# Reshaping a minibinder against a peptidyl-prolyl cis-trans isomerase

Target isomerase: MFATLHTTAGDIRIELYPNHAPRTVQNFTGLATGTIPWTDPTTGEERTDPLYSGVVFHRVISGFMIQGGDPLGTGRGGPGYTFDDEIHPELSFNEPYLLAMANAGKRVDPTTGKVGGTNGSQFFISVAPTEWLNGKHTIFGKVADDESRAVVDAIEKTRVRPGDRPVEDIVLNSITIED

Starting 66-residue binder: MSEEEIEEMKEKIVEWLKRQGIKLSKDNELVYRKPRKKGMLVFRVRDSNDQEMNVVISRGRMRIFR

Co-folded model of the target and the binder:
């Protein structure tokens, strides 16, 4: 299963891991294709169009990762729901160019006391090994080829303002999913 | 990095985290995690709710990465 991120910096082809992170891959592909509903964080209304179409890479930390997938474009938004981490023992941040879920750590449900994940829509692509993240983020894919890695590298080197936001927006226009 | 330099950086990180509104545990466990990438520092930190986060330092800027 492959996803192609069509960005203003070029295309990024990613091999997805549906067997290691099935719920995460279903969420990502559903939001990418507009096959699952989500809540627009600006209006509070339900939408069924592709969430990732037109979002930006709002946070770029050179030597570390590029982060996007927020419908608000700020890092504070998501799809109106959260879900648990899918940490697979075979996967590690011991190599660069992994696709992983951004999150806000663990959250305790005040009614039940249950501890849950904070995965929503936001994701990042690493550009270096980041083993200090092991066990804290769901890994659900990797960049598939050298041409795509070069696009990630170009984004990673973009000029940023304080808060690590690219001075010139880098837009994720759409995501194509291939079985 | 020398032990002295690490301890000086931890003091700067604690001050910076306070300004971000982060409450640290009384034991204030900051653990340096040497990344393989040169020019970047990573410190693992636990807040007062035992929630783990990373402080990533590069190009003179500190960042929280959860």

The target's site combines hydrophobic strand residues (Ile61, Phe64, Met65, Phe124) with helical Trp132 and Leu133. Loops contribute Ala104, Lys136, His137 and Asp164, among others. Every structure and binding effect below is computed, and none is measured.

## p.Lys37Gly + p.Met40Ala + p.Arg63His

The binder's Lys37 and Met40, both in a loop, touch target Gly63 and Phe64 respectively, while its Arg63 meets Ile61 and forms a salt bridge with Asp164. What if all three shrink?

Prediction: Expected affinity is about the same, so the starting design stays. His63 hydrogen-bonds to target Asp164, and new bonds to the target backbone at Ser62 and Gly63 may offset the lost salt bridges.

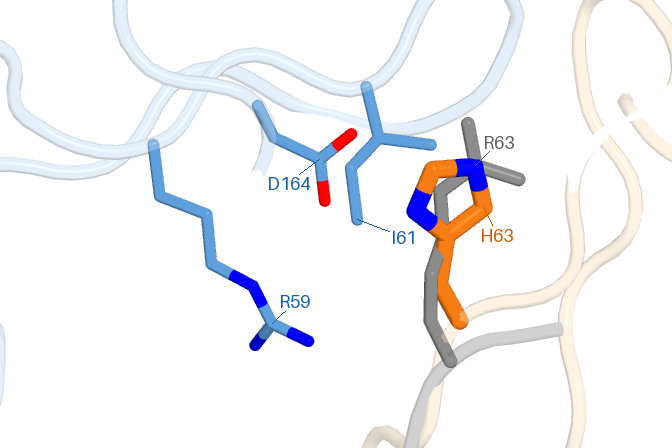
The change p.Arg63His, old side chain gray and new orange, with target Arg59, Ile61 and Asp164 in blue. Only one of the repeated predictions is pictured each time, with dashes for its possible hydrogen bonds; the discussion ignores those that don't recur across predictions.

## p.Val42Phe

Val42, on the binder's second strand, rests against target Trp132. How does an aromatic ring fare here?

Prediction: This is a far poorer predicted binder, with no reliable placement on the target. The ring may be too bulky.

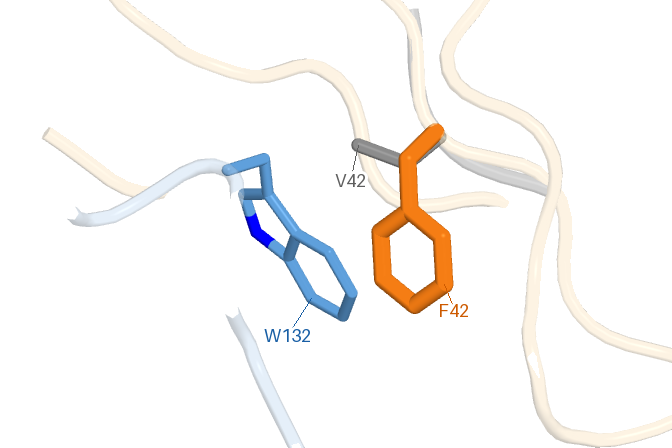
The change p.Val42Phe beside target Trp132.

## p.Glu52Trp + p.Arg61Met + p.Phe65Val

Binder Glu52 and Arg61 pair with target Lys136 and Asp164, while binder Phe65 occupies a pocket of Phe64, Met65, Phe124, Leu133 and His137. What follows from replacing both charges and the ring?

Prediction: Computed affinity is much lower, and no dependable complex emerges. Valine probably underfills the pocket, though removing the charges could also matter.

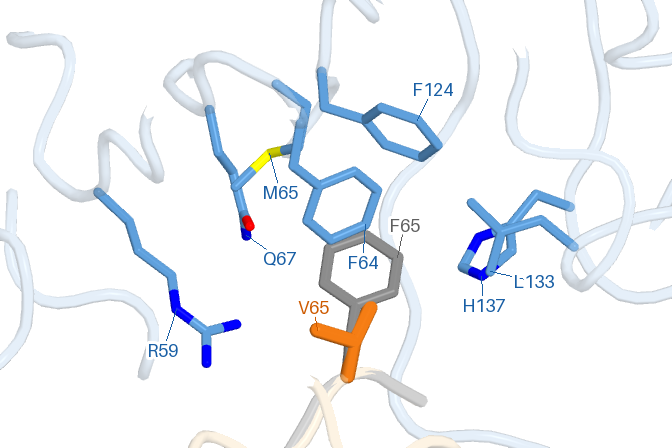
The change p.Phe65Val, overlaid on the earlier pose, among target Phe64, Met65, Phe124 and His137.

## p.Arg36Gln + p.Lys37Tyr + p.Glu52Trp

Binder Arg36 touches target Pro129 and pairs with Glu131, while binder Lys37 and Glu52 meet Gly63 and Lys136. What do neutral replacements do?

Prediction: They are expected to reduce affinity. Tyr37 lies against target Gly63 and Ala128, but Gln36 and Trp52 only graze the surface. Giving up the Lys136 salt bridge may contribute.

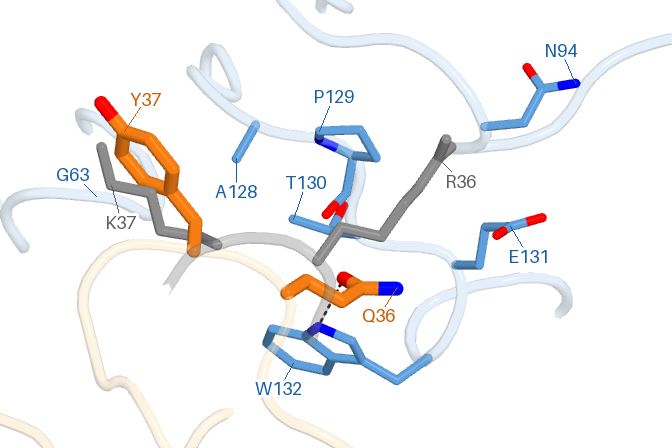
The changes p.Arg36Gln + p.Lys37Tyr near target Gly63, Ala128, Pro129 and Glu131.

## p.Arg36Ala

What if binder Arg36, the loop residue beside target Pro129 and Glu131, is trimmed on its own?

Prediction: Modelled affinity hardly moves, and the change is not kept. Alanine still reaches Pro129, so the Glu131 salt bridge appears dispensable.

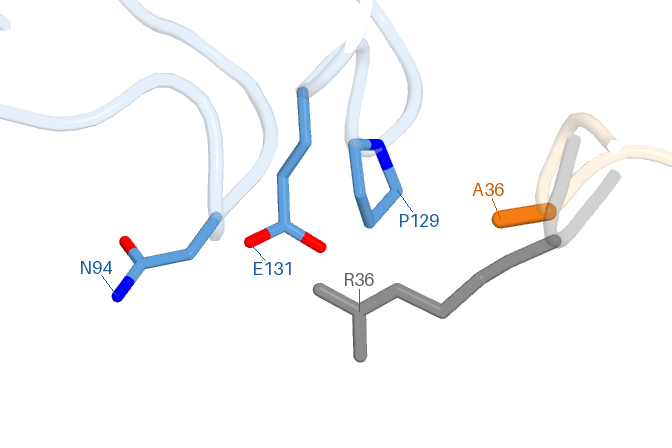
The change p.Arg36Ala with target Asn94, Pro129 and Glu131.

## p.Arg33Leu + p.Asn54Ile + p.Arg66Asp

Binder Arg33 and Asn54 contact target Trp132, and the binder's last residue, Arg66, contacts Ala104. How do two hydrophobic residues and an acid compare?

Prediction: The variant is expected to be a much weaker binder. Leu33 and Ile54 stay on Trp132, whereas Asp66 leaves Ala104 and merely brushes target Asn103 and His137. That makes the acid a suspect, though it is not tested alone.

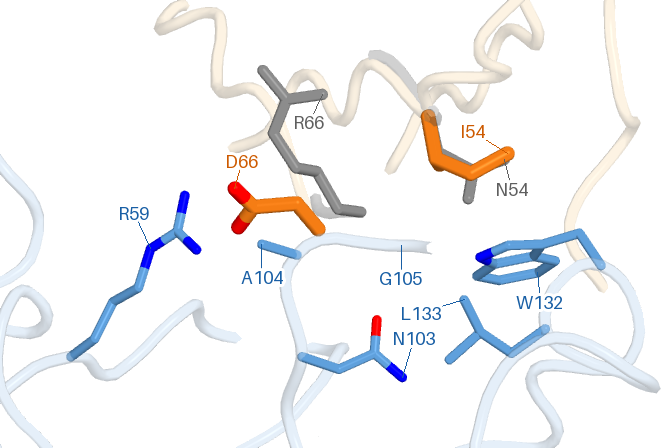
The changes p.Asn54Ile + p.Arg66Asp near target Asn103, Ala104 and Trp132.

## p.Val42Lys + p.Asn54Leu + p.Phe65Val

Binder Val42 and Asn54 touch target Trp132, and binder Phe65 sits in the pocket. What happens with lysine, leucine and valine in their places?

Prediction: Predicted affinity is far lower, and the binding arrangement is uncertain. A long, charged residue at 42 and an underfilled pocket are both plausible causes.

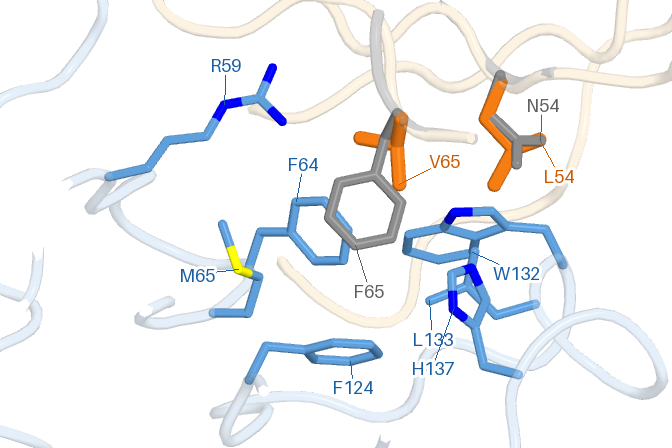
The changes p.Asn54Leu + p.Phe65Val, overlaid on the earlier pose, with target Phe64, Phe124 and Trp132.

## p.Arg66His

Binder Arg66 leans on Ala104 in a target loop. How does histidine suit this spot?

Prediction: It is expected to enhance affinity, and this variant becomes the best design so far. His66 touches target Gly105 as well as Ala104, suggesting that a compact ring fits the loop more closely.

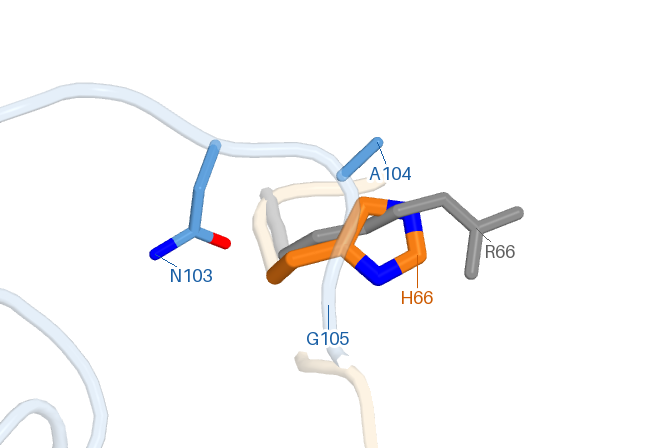
The change p.Arg66His beside target Asn103, Ala104 and Gly105.

## p.Arg33Ser

Arg33, on the binder's first strand, lies against target Trp132. What does a small polar residue do here?

Prediction: Computed affinity is essentially unchanged, and arginine stays. Ser33 scarcely reaches Trp132, so this contact seems to add little.

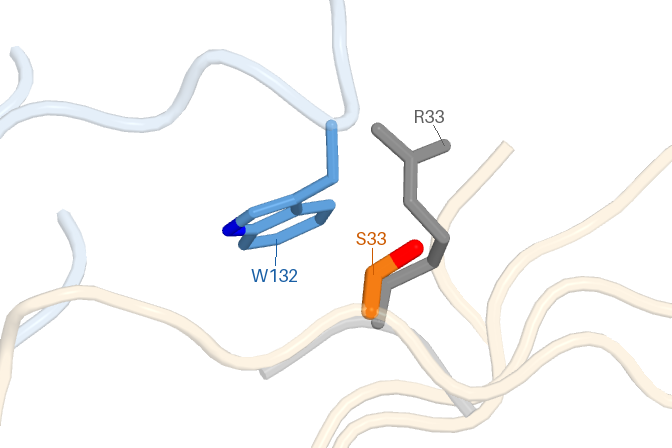
The change p.Arg33Ser next to target Trp132.

## p.Arg33Val

And what if hydrophobic valine replaces binder Arg33 against target Trp132?

Prediction: The variant is a comparable predicted binder and is not adopted. Val33 keeps the contact, and binder Arg36 gains a hydrogen bond to the backbone of target Asn94. Position 33 appears tolerant.

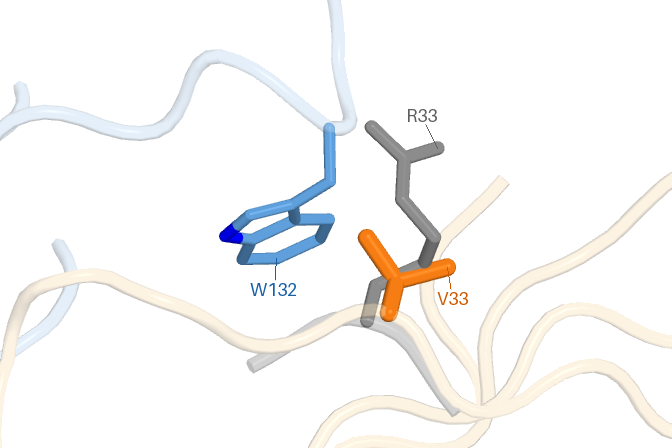
The change p.Arg33Val next to target Trp132.

## p.Arg63Phe

Arg63, on the binder's fourth strand, touches target Ile61 and pairs with Asp164. What comes of exchanging its charge for a ring?

Prediction: The exchange is expected to hurt. Phe63 meets target Ile61 and Phe64 but abandons Asp164, and binder Lys37 and Val56 lose their contacts. Since the earlier histidine kept a bond to Asp164, a polar partner for that acid probably matters.

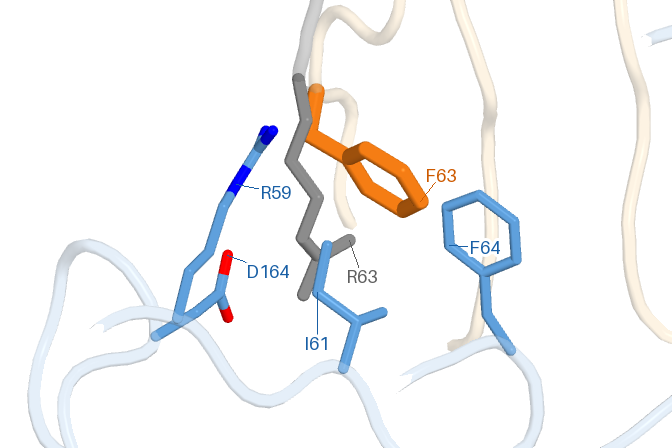
The change p.Arg63Phe among target Ile61, Phe64 and Asp164.

## p.Glu15Arg + p.Lys34Glu + p.Asn54Phe

The binder's helical Glu15 and loop residue Lys34 make no lasting target contact, while Asn54 on its third strand touches target Trp132. What do two charge reversals and a new ring bring?

Prediction: Predicted affinity is higher, so all three join His66 in the best design so far. Phe54 spans target Trp132, Leu133 and Lys136. Binder Val31 and Tyr32 now reach Trp132, and the His66 backbone bonds to target His137, although binder Arg36 and Lys37 disengage. Arg15 and Glu34 still lack steady contacts, so broader packing by Phe54 is a plausible explanation, but no variant isolates it.

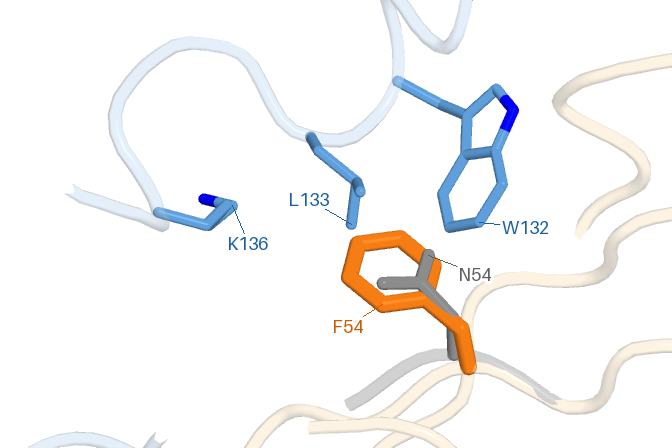
The change p.Asn54Phe with target Trp132, Leu133 and Lys136.

## p.Met40Val + p.Val42Leu + p.Arg63Val

Binder Met40 now touches target Phe64 and Trp132, binder Val42 meets Trp132, and binder Arg63 meets Ile61 and Asp164. How do these branched replacements fare?

Prediction: They are expected to reduce affinity sharply, and no convincing bound structure results. Crowding at 42 and removing a partner of Asp164 may both contribute.

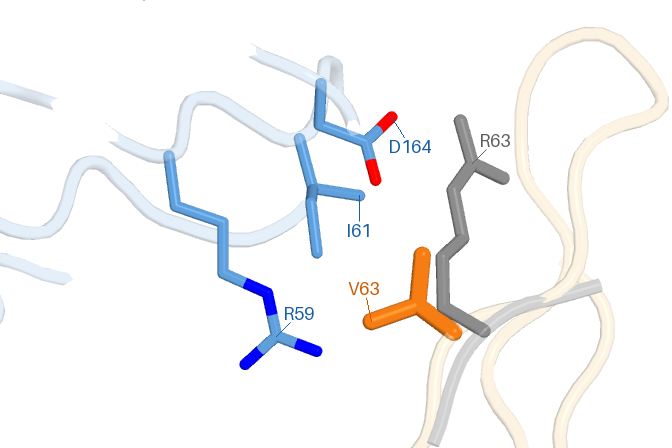
The change p.Arg63Val near target Arg59, Ile61 and Asp164.

## p.Val42Leu

What if the only change is one extra carbon at binder Val42, against target Trp132?

Prediction: Modelled affinity is much lower. Leu42 still touches Trp132, but binder Val31 and Tyr32 lose it, even as Arg36 and Lys37 regain contacts. The larger side chain may disturb its neighbours' packing.

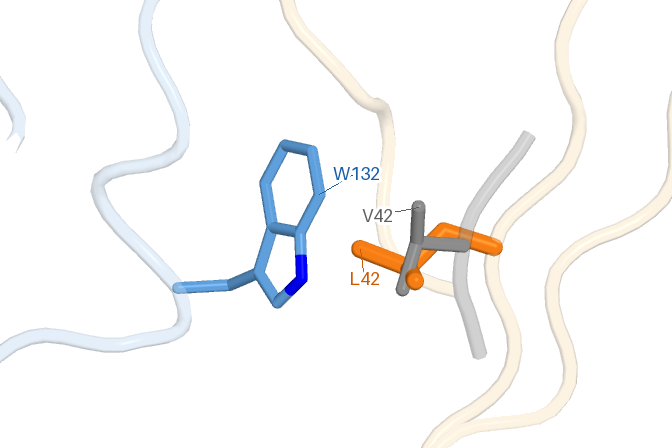
The change p.Val42Leu beside target Trp132.

## p.Phe65Tyr

Binder Phe65 contacts target Phe64, Met65, Phe124, Leu133 and His137. What does adding a hydroxyl do?

Prediction: The result is a far poorer predicted binder. Tyr65 loses Phe124 and His137, probably because the largely nonpolar pocket accommodates the hydroxyl badly.

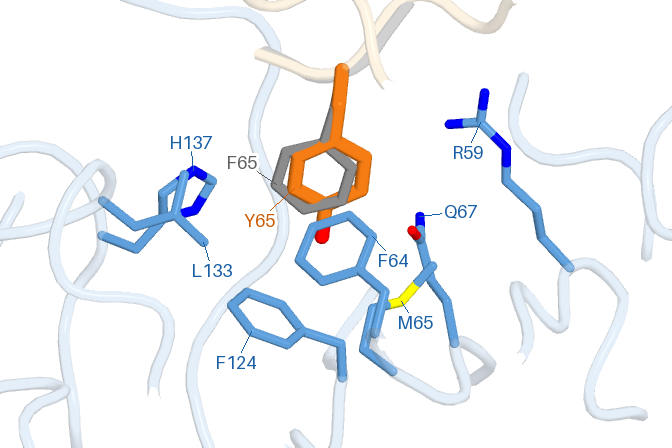
The change p.Phe65Tyr among target Phe64, Met65, Phe124, Leu133 and His137.

## The final design: p.Glu15Arg + p.Lys34Glu + p.Asn54Phe + p.Arg66His

The best design overall has a confidently modelled interface and is expected to be a much stronger binder than the start.

Final sequence: MSEEEIEEMKEKIVRWLKRQGIKLSKDNELVYREPRKKGMLVFRVRDSNDQEMFVVISRGRMRIFH

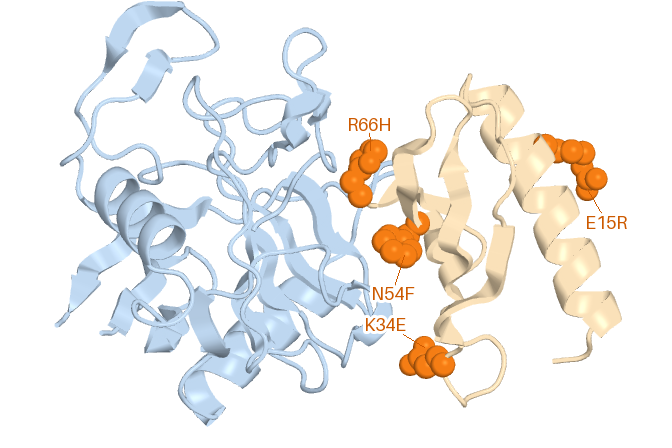
The final complex, with the target pale blue, the binder pale orange and side chains that differ from the start as orange spheres.

## What this target wants

The predictions favor phenylalanine at binder position 65 for the hydrophobic pocket, and a small valine at 42 against target Trp132. In the best design, binder Val31, Tyr32, Met40 and Phe54 also surround that tryptophan, though Phe54 is tested only alongside other changes. Histidine is favored at binder position 66, beside target Ala104, as is a residue at 63 that can bond to target Asp164. Binder Glu52 and Arg61 keep salt bridges whose individual value is untested, while positions 33 and 36 tolerate smaller residues.

The predictions argue against enlarging binder Val42, adding a hydroxyl to Phe65 or making position 63 nonpolar. Less certainly, since the evidence comes from combined changes, they also disfavor valine at 65, tryptophan at 52 and aspartate at 66.